Researcher: The target is acetolactate synthase from Rhodobacterales, possibly just one domain: MTAPDLSAQETAAVALPSGLVVNYLDRIDESPTWRYRYIAPALDEDAVDFAAVAEDMEVLCATHALPQLQHDGRSPERIIVSLMSEKLDFGVMSPEVRQFFESYRVEDNLCIWEVF

The starting design is a 74-residue minibinder: MRLKATITLEKEEDGSYLAQIEVEFIEEGPPFIQFSAAVKSKDEESLKELVIRRLRENGFDVSDAEIEVEIIEQ

In silico complex, binder last:
């Protein structure tokens, strides 16, 4: 029992290790893959450190997405974490809205970057 | 549509690479899509296939896109 109130965080802002602040938007079931989408307004700023954001996304996978799915009785094989600077419909490409995403393989209850 | 993917590679101790990818419209910078991956090869064709796969996985329709790849090794 590591995060008993994760289900109650759907509207609250979450501060990540780099200082990036995100709000959970939704998730998309494409079993065995699950997509978790978050709004991060600061991504529009010119001085965004991509490496730091990549680390934040791993934290989101490990501390929010995977535990929530497991609590709901799901066994995902992959989790995609997606950040967008403004709300967009899934699949929309807009040069004015920055999108960062990372893909993780789930192994032994860990979020592991895929190797190509 | 014409896209440019700039792929920055950092070699890891085990011989693999950390790739950081930025995508932009060629006529309209700056980059607006960013992602990363661990890759075994710096082969351009393989890296381009990775970029296309990741874009499609995130719902982007790139079937008619011309995608230019620039590889930067650090």

What is the site like?

Modeller: Binder strand 3 pairs with the backbone of target Gln99 and Phe101. Around it, the target offers hydrophobic Phe50, Met93, Trp113 and Phe116, and charged Arg35, Arg78 and Glu114. All structures and outcomes here are computational predictions, not laboratory measurements.

Researcher: Each trial mutates the parent sequence, the best binder so far. What about leucine 50 to valine, in the helix against target Phe116?

Modeller: It is predicted to be tolerated, without gain, so leucine stays. Valine still reaches target Phe116, which probably suffices.

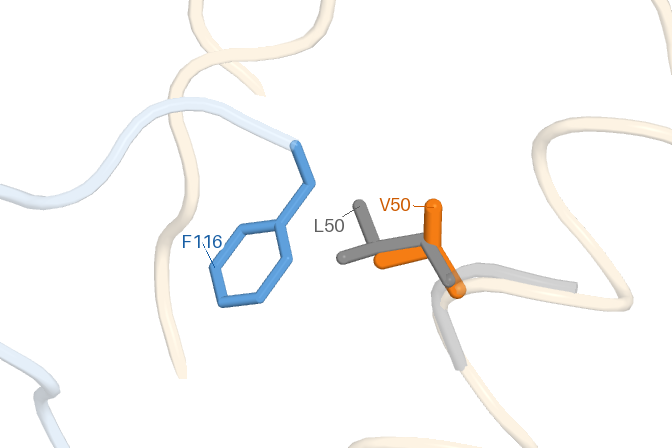
Leucine 50 to valine beside target Phe116, with the old side chain gray, the new orange and target residues blue. Each close-up shows one of several predicted models, with close polar atoms joined by dashes; a bond that most other predictions lack is treated as absent in the text.

Researcher: And leucine 3 to valine with glycine 59 to leucine? Leu3, on strand 1, grazes target Met93; loop residue Gly59 grazes target Phe90 and Gly91.

Modeller: Predicted affinity decreases sharply. Leu59 meets target Phe90, but Val3 has no stable contact and binder Phe60 loses target Val92. The loop may need glycine's flexibility.

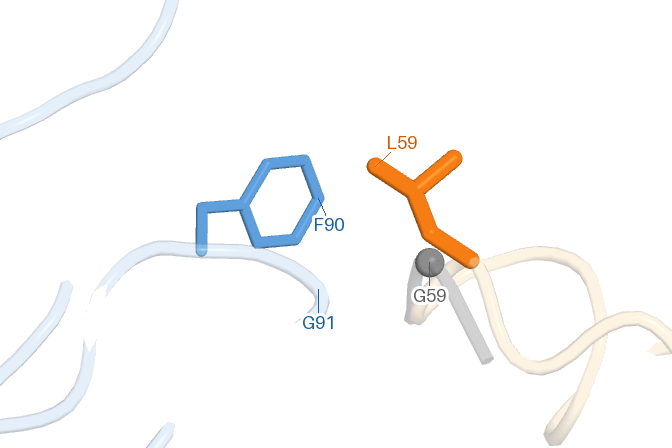
Glycine 59 to leucine near target Phe90 and Gly91.

Researcher: Isoleucine 21 to alanine with glutamate 57 to tyrosine? Ile21, on strand 2, brushes target Phe50. Helical Glu57 salt-bridges target Arg78, and its backbone hydrogen-bonds to target Arg35.

Modeller: The pair is expected to reduce affinity. Tyr57 trades the bridge for packing against target Arg78 and Ile80. Ala21 loses contact and might also loosen the binder's core.

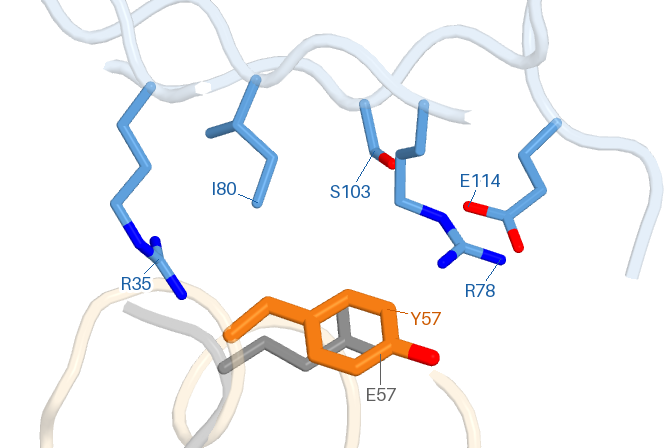
Glutamate 57 to tyrosine near target Arg35, Arg78 and Ile80.

Researcher: Glutamine 34 to aspartate with glutamate 57 to leucine? Gln34 makes the strand pairing and lies against target Phe50 and Phe100.

Modeller: This is predicted to be damaging. Asp34 gains a bridge to target Arg98, while Leu57 exchanges its bridge for contact with target Ile80. Binder Lys40 loses its backbone bond to target Phe116. A charge may sit poorly beside the aromatic rings.

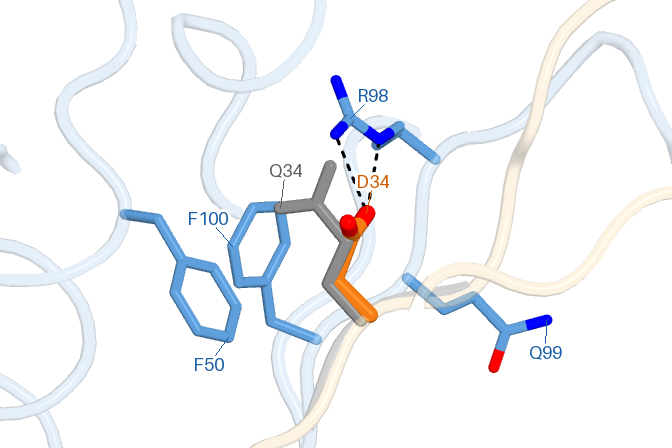
Glutamine 34 to aspartate near target Phe50, Arg98 and Phe100.

Researcher: Isoleucine 33 to glutamine with valine 39 to tryptophan? Ile33, on strand 3, rests on target Phe101; loop residue Val39 skims target Phe116.

Modeller: Predicted affinity decreases greatly, although Gln33 hydrogen-bonds to target Gln99 and Trp39 meets target Phe116. Binder Phe32 loses target Ser94 and Pro95, so a polar neighbour may unsettle it.

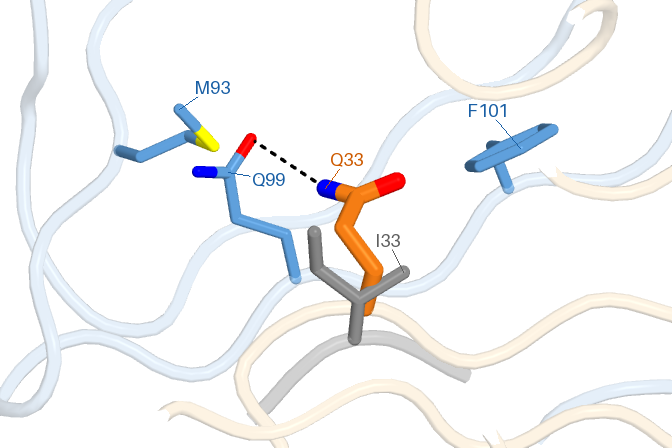
Isoleucine 33 to glutamine near target Met93, Gln99 and Phe101.

Researcher: Isoleucine 33 to arginine with glutamate 57 to arginine, at those contacts with target Phe101 and Arg78?

Modeller: Together they are predicted to be severely damaging. Arg33 bonds to the backbone of target Val92; Arg57 bridges to target Glu114 but approaches positive Arg78. Binder Phe32 loses the same contacts, again suggesting that position 33 should be hydrophobic.

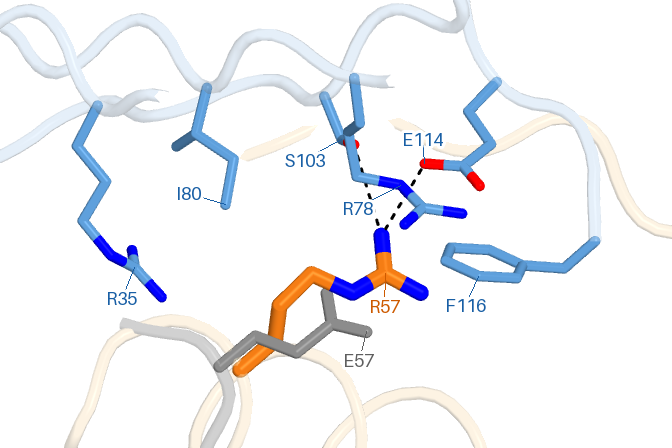
Glutamate 57 to arginine near target Arg78, Ser103 and Glu114.

Researcher: Glutamine 20 to arginine, where strand 2 touches target Phe50?

Modeller: That is expected to enhance affinity, and it enters the parent sequence. Arg20 keeps the contact and binder Glu22 joins it, perhaps because arginine positions the glutamate against the ring.

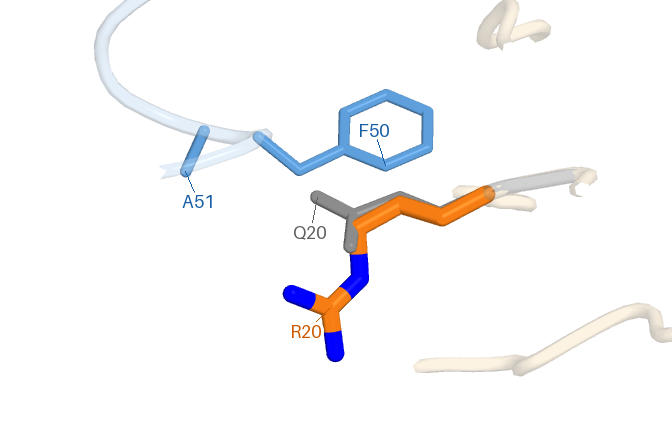
Glutamine 20 to arginine near target Phe50 and Ala51.

Researcher: Glutamine 34 to methionine, by target Phe50 and Phe100, with glutamate 57 to arginine, by target Arg78?

Modeller: Predicted affinity is essentially unchanged, and neither is kept. Met34 adds target Arg98, while Arg57 bonds to target Ser103 and Glu114. The original bridge seems replaceable, which casts more suspicion on binder Arg33 earlier.

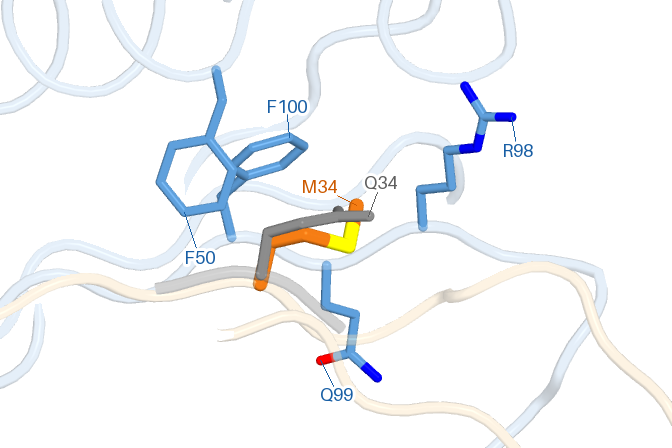
Glutamine 34 to methionine near target Phe50, Arg98 and Phe100.

Researcher: Phenylalanine 35 to arginine on strand 3, with asparagine 58 to tyrosine in the helix? Both touch target Phe101, and Asn58 hydrogen-bonds to target Arg35.

Modeller: They are expected to reduce affinity greatly. Tyr58 contacts target Ile80 and Phe101, but the new arginine hardly engages the target. Replacing a ring with a charge in this hydrophobic patch is the likelier cause.

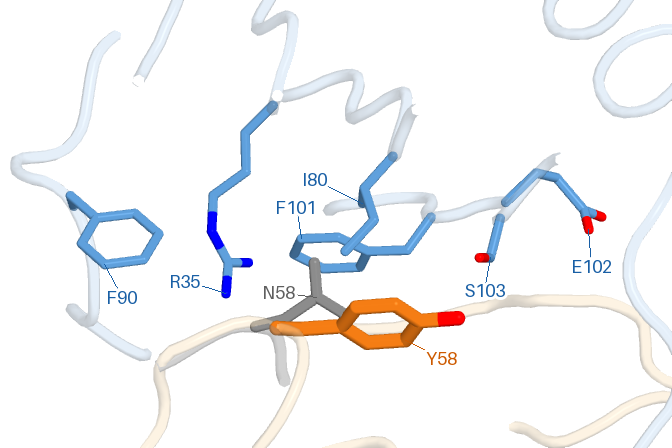
Asparagine 58 to tyrosine near target Arg35, Ile80 and Phe101.

Researcher: Leucine 3 to valine, near target Met93, with lysine 40 to tyrosine? Loop residue Lys40 touches target Val115 and bonds to the backbone of target Phe116.

Modeller: Predicted affinity decreases. Tyr40 retains those contacts and adds packing with target Phe116, while Val3 falls out of reach. Both designs containing Val3 fare poorly, but neither isolates it.

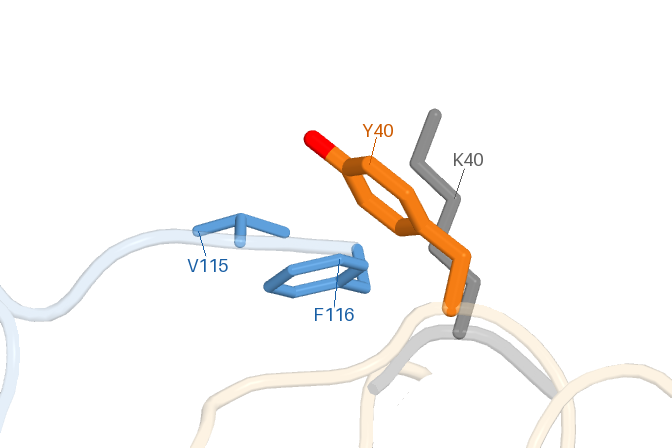
Lysine 40 to tyrosine near target Val115 and Phe116.

Researcher: Valine 39 to isoleucine, near target Phe116, with asparagine 58 to phenylalanine, by target Arg35 and Phe101?

Modeller: This is predicted to be advantageous, and both carry forward. Phe58 covers target Ile80 and Phe101, plausibly outweighing the backbone bonds that binder Ala38 and Lys40 lose to target Phe116. Ile39 makes no lasting contact, though it could contribute indirectly.

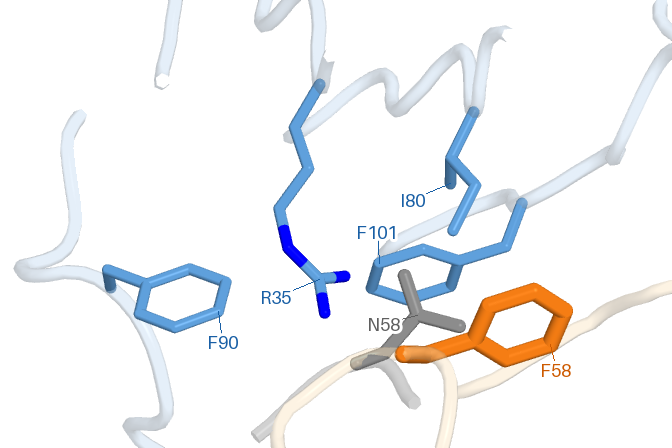
Asparagine 58 to phenylalanine near target Ile80 and Phe101.

Researcher: Glutamine 34 to glycine, at the contact with target Phe50 and Phe100?

Modeller: It is predicted to be tolerated, but is not adopted. The strand pairing survives and binder Glu22 bridges to target Arg98, possibly offsetting the lost packing.

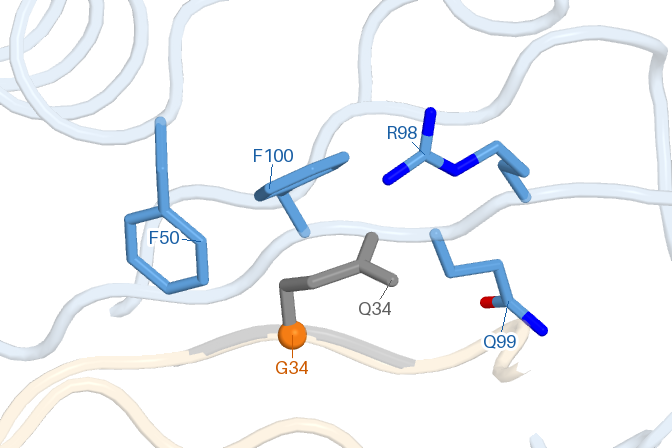
Glutamine 34 to glycine near target Phe50, Gln99 and Phe100.

Researcher: Glutamine 34 to tyrosine at that same spot, with alanine 38 to proline? Ala38, on strand 3, touches target Trp113 and Val115, bonding to the latter's backbone.

Modeller: Predicted affinity increases, and both join the parent sequence. Tyr34 spans target Phe50, Arg98 and Phe100, while Pro38 and binder Lys40 restore the backbone bonds to target Phe116. Broader packing, a stiffer backbone or both could be responsible.

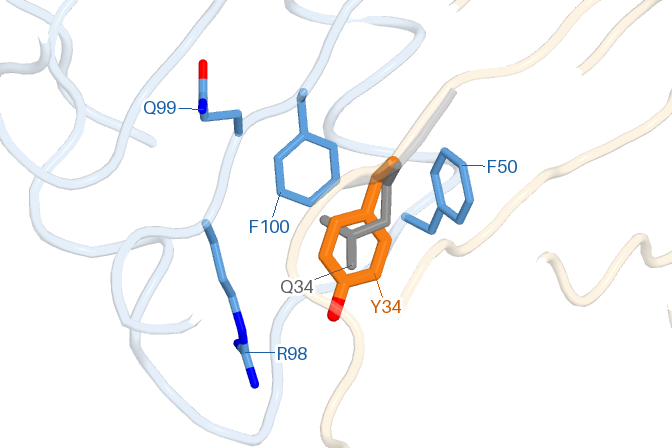
Glutamine 34 to tyrosine near target Phe50, Arg98 and Phe100.

Researcher: Arginine 53 to valine, where the helix meets target Phe116?

Modeller: Predicted affinity holds steady, and arginine remains. Valine preserves the contact, so the charge appears unnecessary.

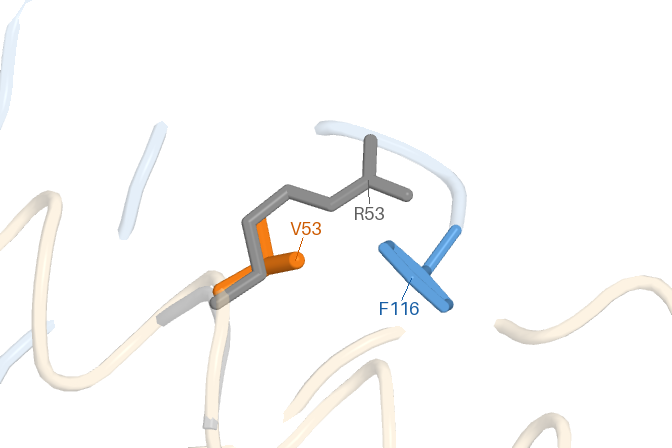
Arginine 53 to valine beside target Phe116.

Researcher: Isoleucine 33 to valine with glutamate 57 to glutamine? Ile33 now touches target Met93 and Phe101; Glu57 still bridges to target Arg78.

Modeller: The mutations are predicted to be tolerated, leaving the parent sequence as it is. Val33 keeps only target Phe101, and Gln57 only the backbone bond to target Arg35. A smaller hydrophobic residue apparently suffices, and the bridge looks dispensable.

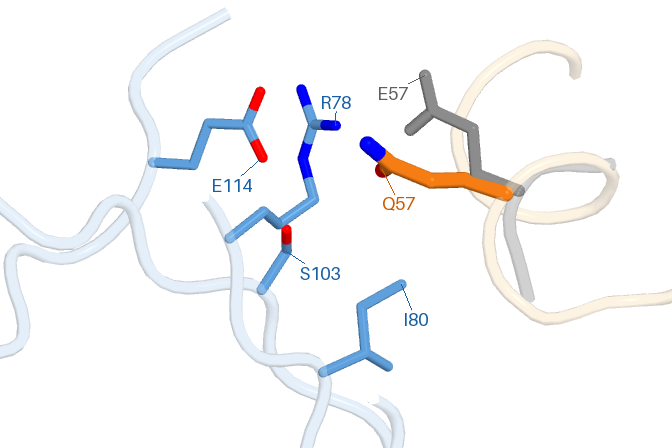
Glutamate 57 to glutamine near target Arg78 and Ile80.

Researcher: Glutamate 57 to aspartate at that bridge, with glycine 59 to proline? Gly59 lightly contacts target Arg35, Phe90 and Gly91.

Modeller: The combination is predicted to be highly damaging. Asp57 keeps the bridge and Pro59 meets target Phe90, while binder Leu3 loses target Met93. Contacts explain little here; the loop may require a shape that favors glycine.

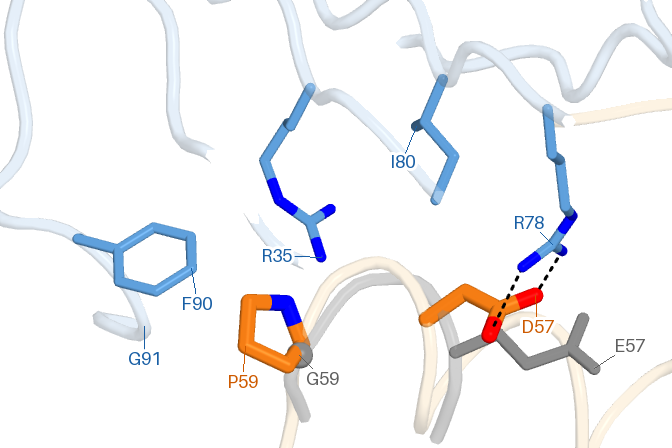
Glutamate 57 to aspartate and glycine 59 to proline near target Arg35, Arg78 and Phe90.

Researcher: Glutamate 49 to aspartate, another helix contact with target Phe116?

Modeller: Little change in affinity is expected, and glutamate stays. The shorter side chain still touches the ring, so length seems unimportant.

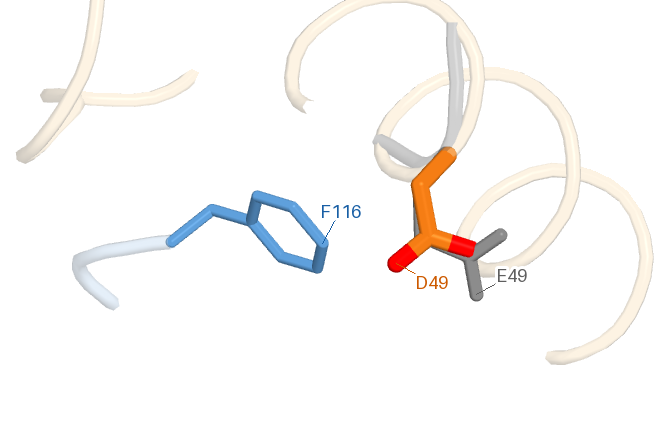
Glutamate 49 to aspartate beside target Phe116.

Researcher: Which design is best overall?

Modeller: The one carrying Arg20, Tyr34, Pro38, Ile39 and Phe58: MRLKATITLEKEEDGSYLARIEVEFIEEGPPFIYFSAPIKSKDEESLKELVIRRLREFGFDVSDAEIEVEIIEQ

Its predicted affinity is far above the starting design's, and its interface is modelled with confidence.

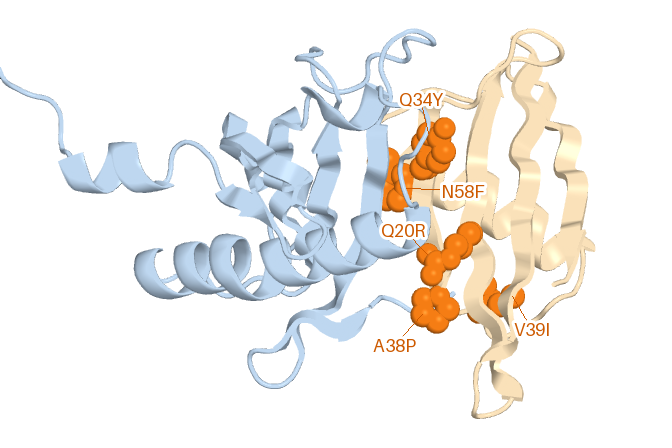
The final complex, with the target pale blue, the binder pale orange and mutated side chains as orange spheres.

Researcher: What does this target want from a binder?

Modeller: The predictions favor a strand paired with target Gln99 and Phe101, surrounded by hydrophobic packing. Binder Ile33, Phe35, Phe58 and Phe60 enclose target Phe101, while binder Phe25 and Phe32 cover target Met93 and Pro95. Binder Arg20 and Tyr34 suit target Phe50, and binder Pro38 and Lys40 hold the backbone of target Phe116. Of the retained mutations, only Arg20 shows its benefit in isolation.

Binder positions 49, 50 and 53 accept smaller side chains, and 57 need not be acidic. The predictions discourage polar residues at 33 or 35, aspartate at 34, shortening Leu3 or Ile21, and replacing Gly59, although each warning rests on paired mutations.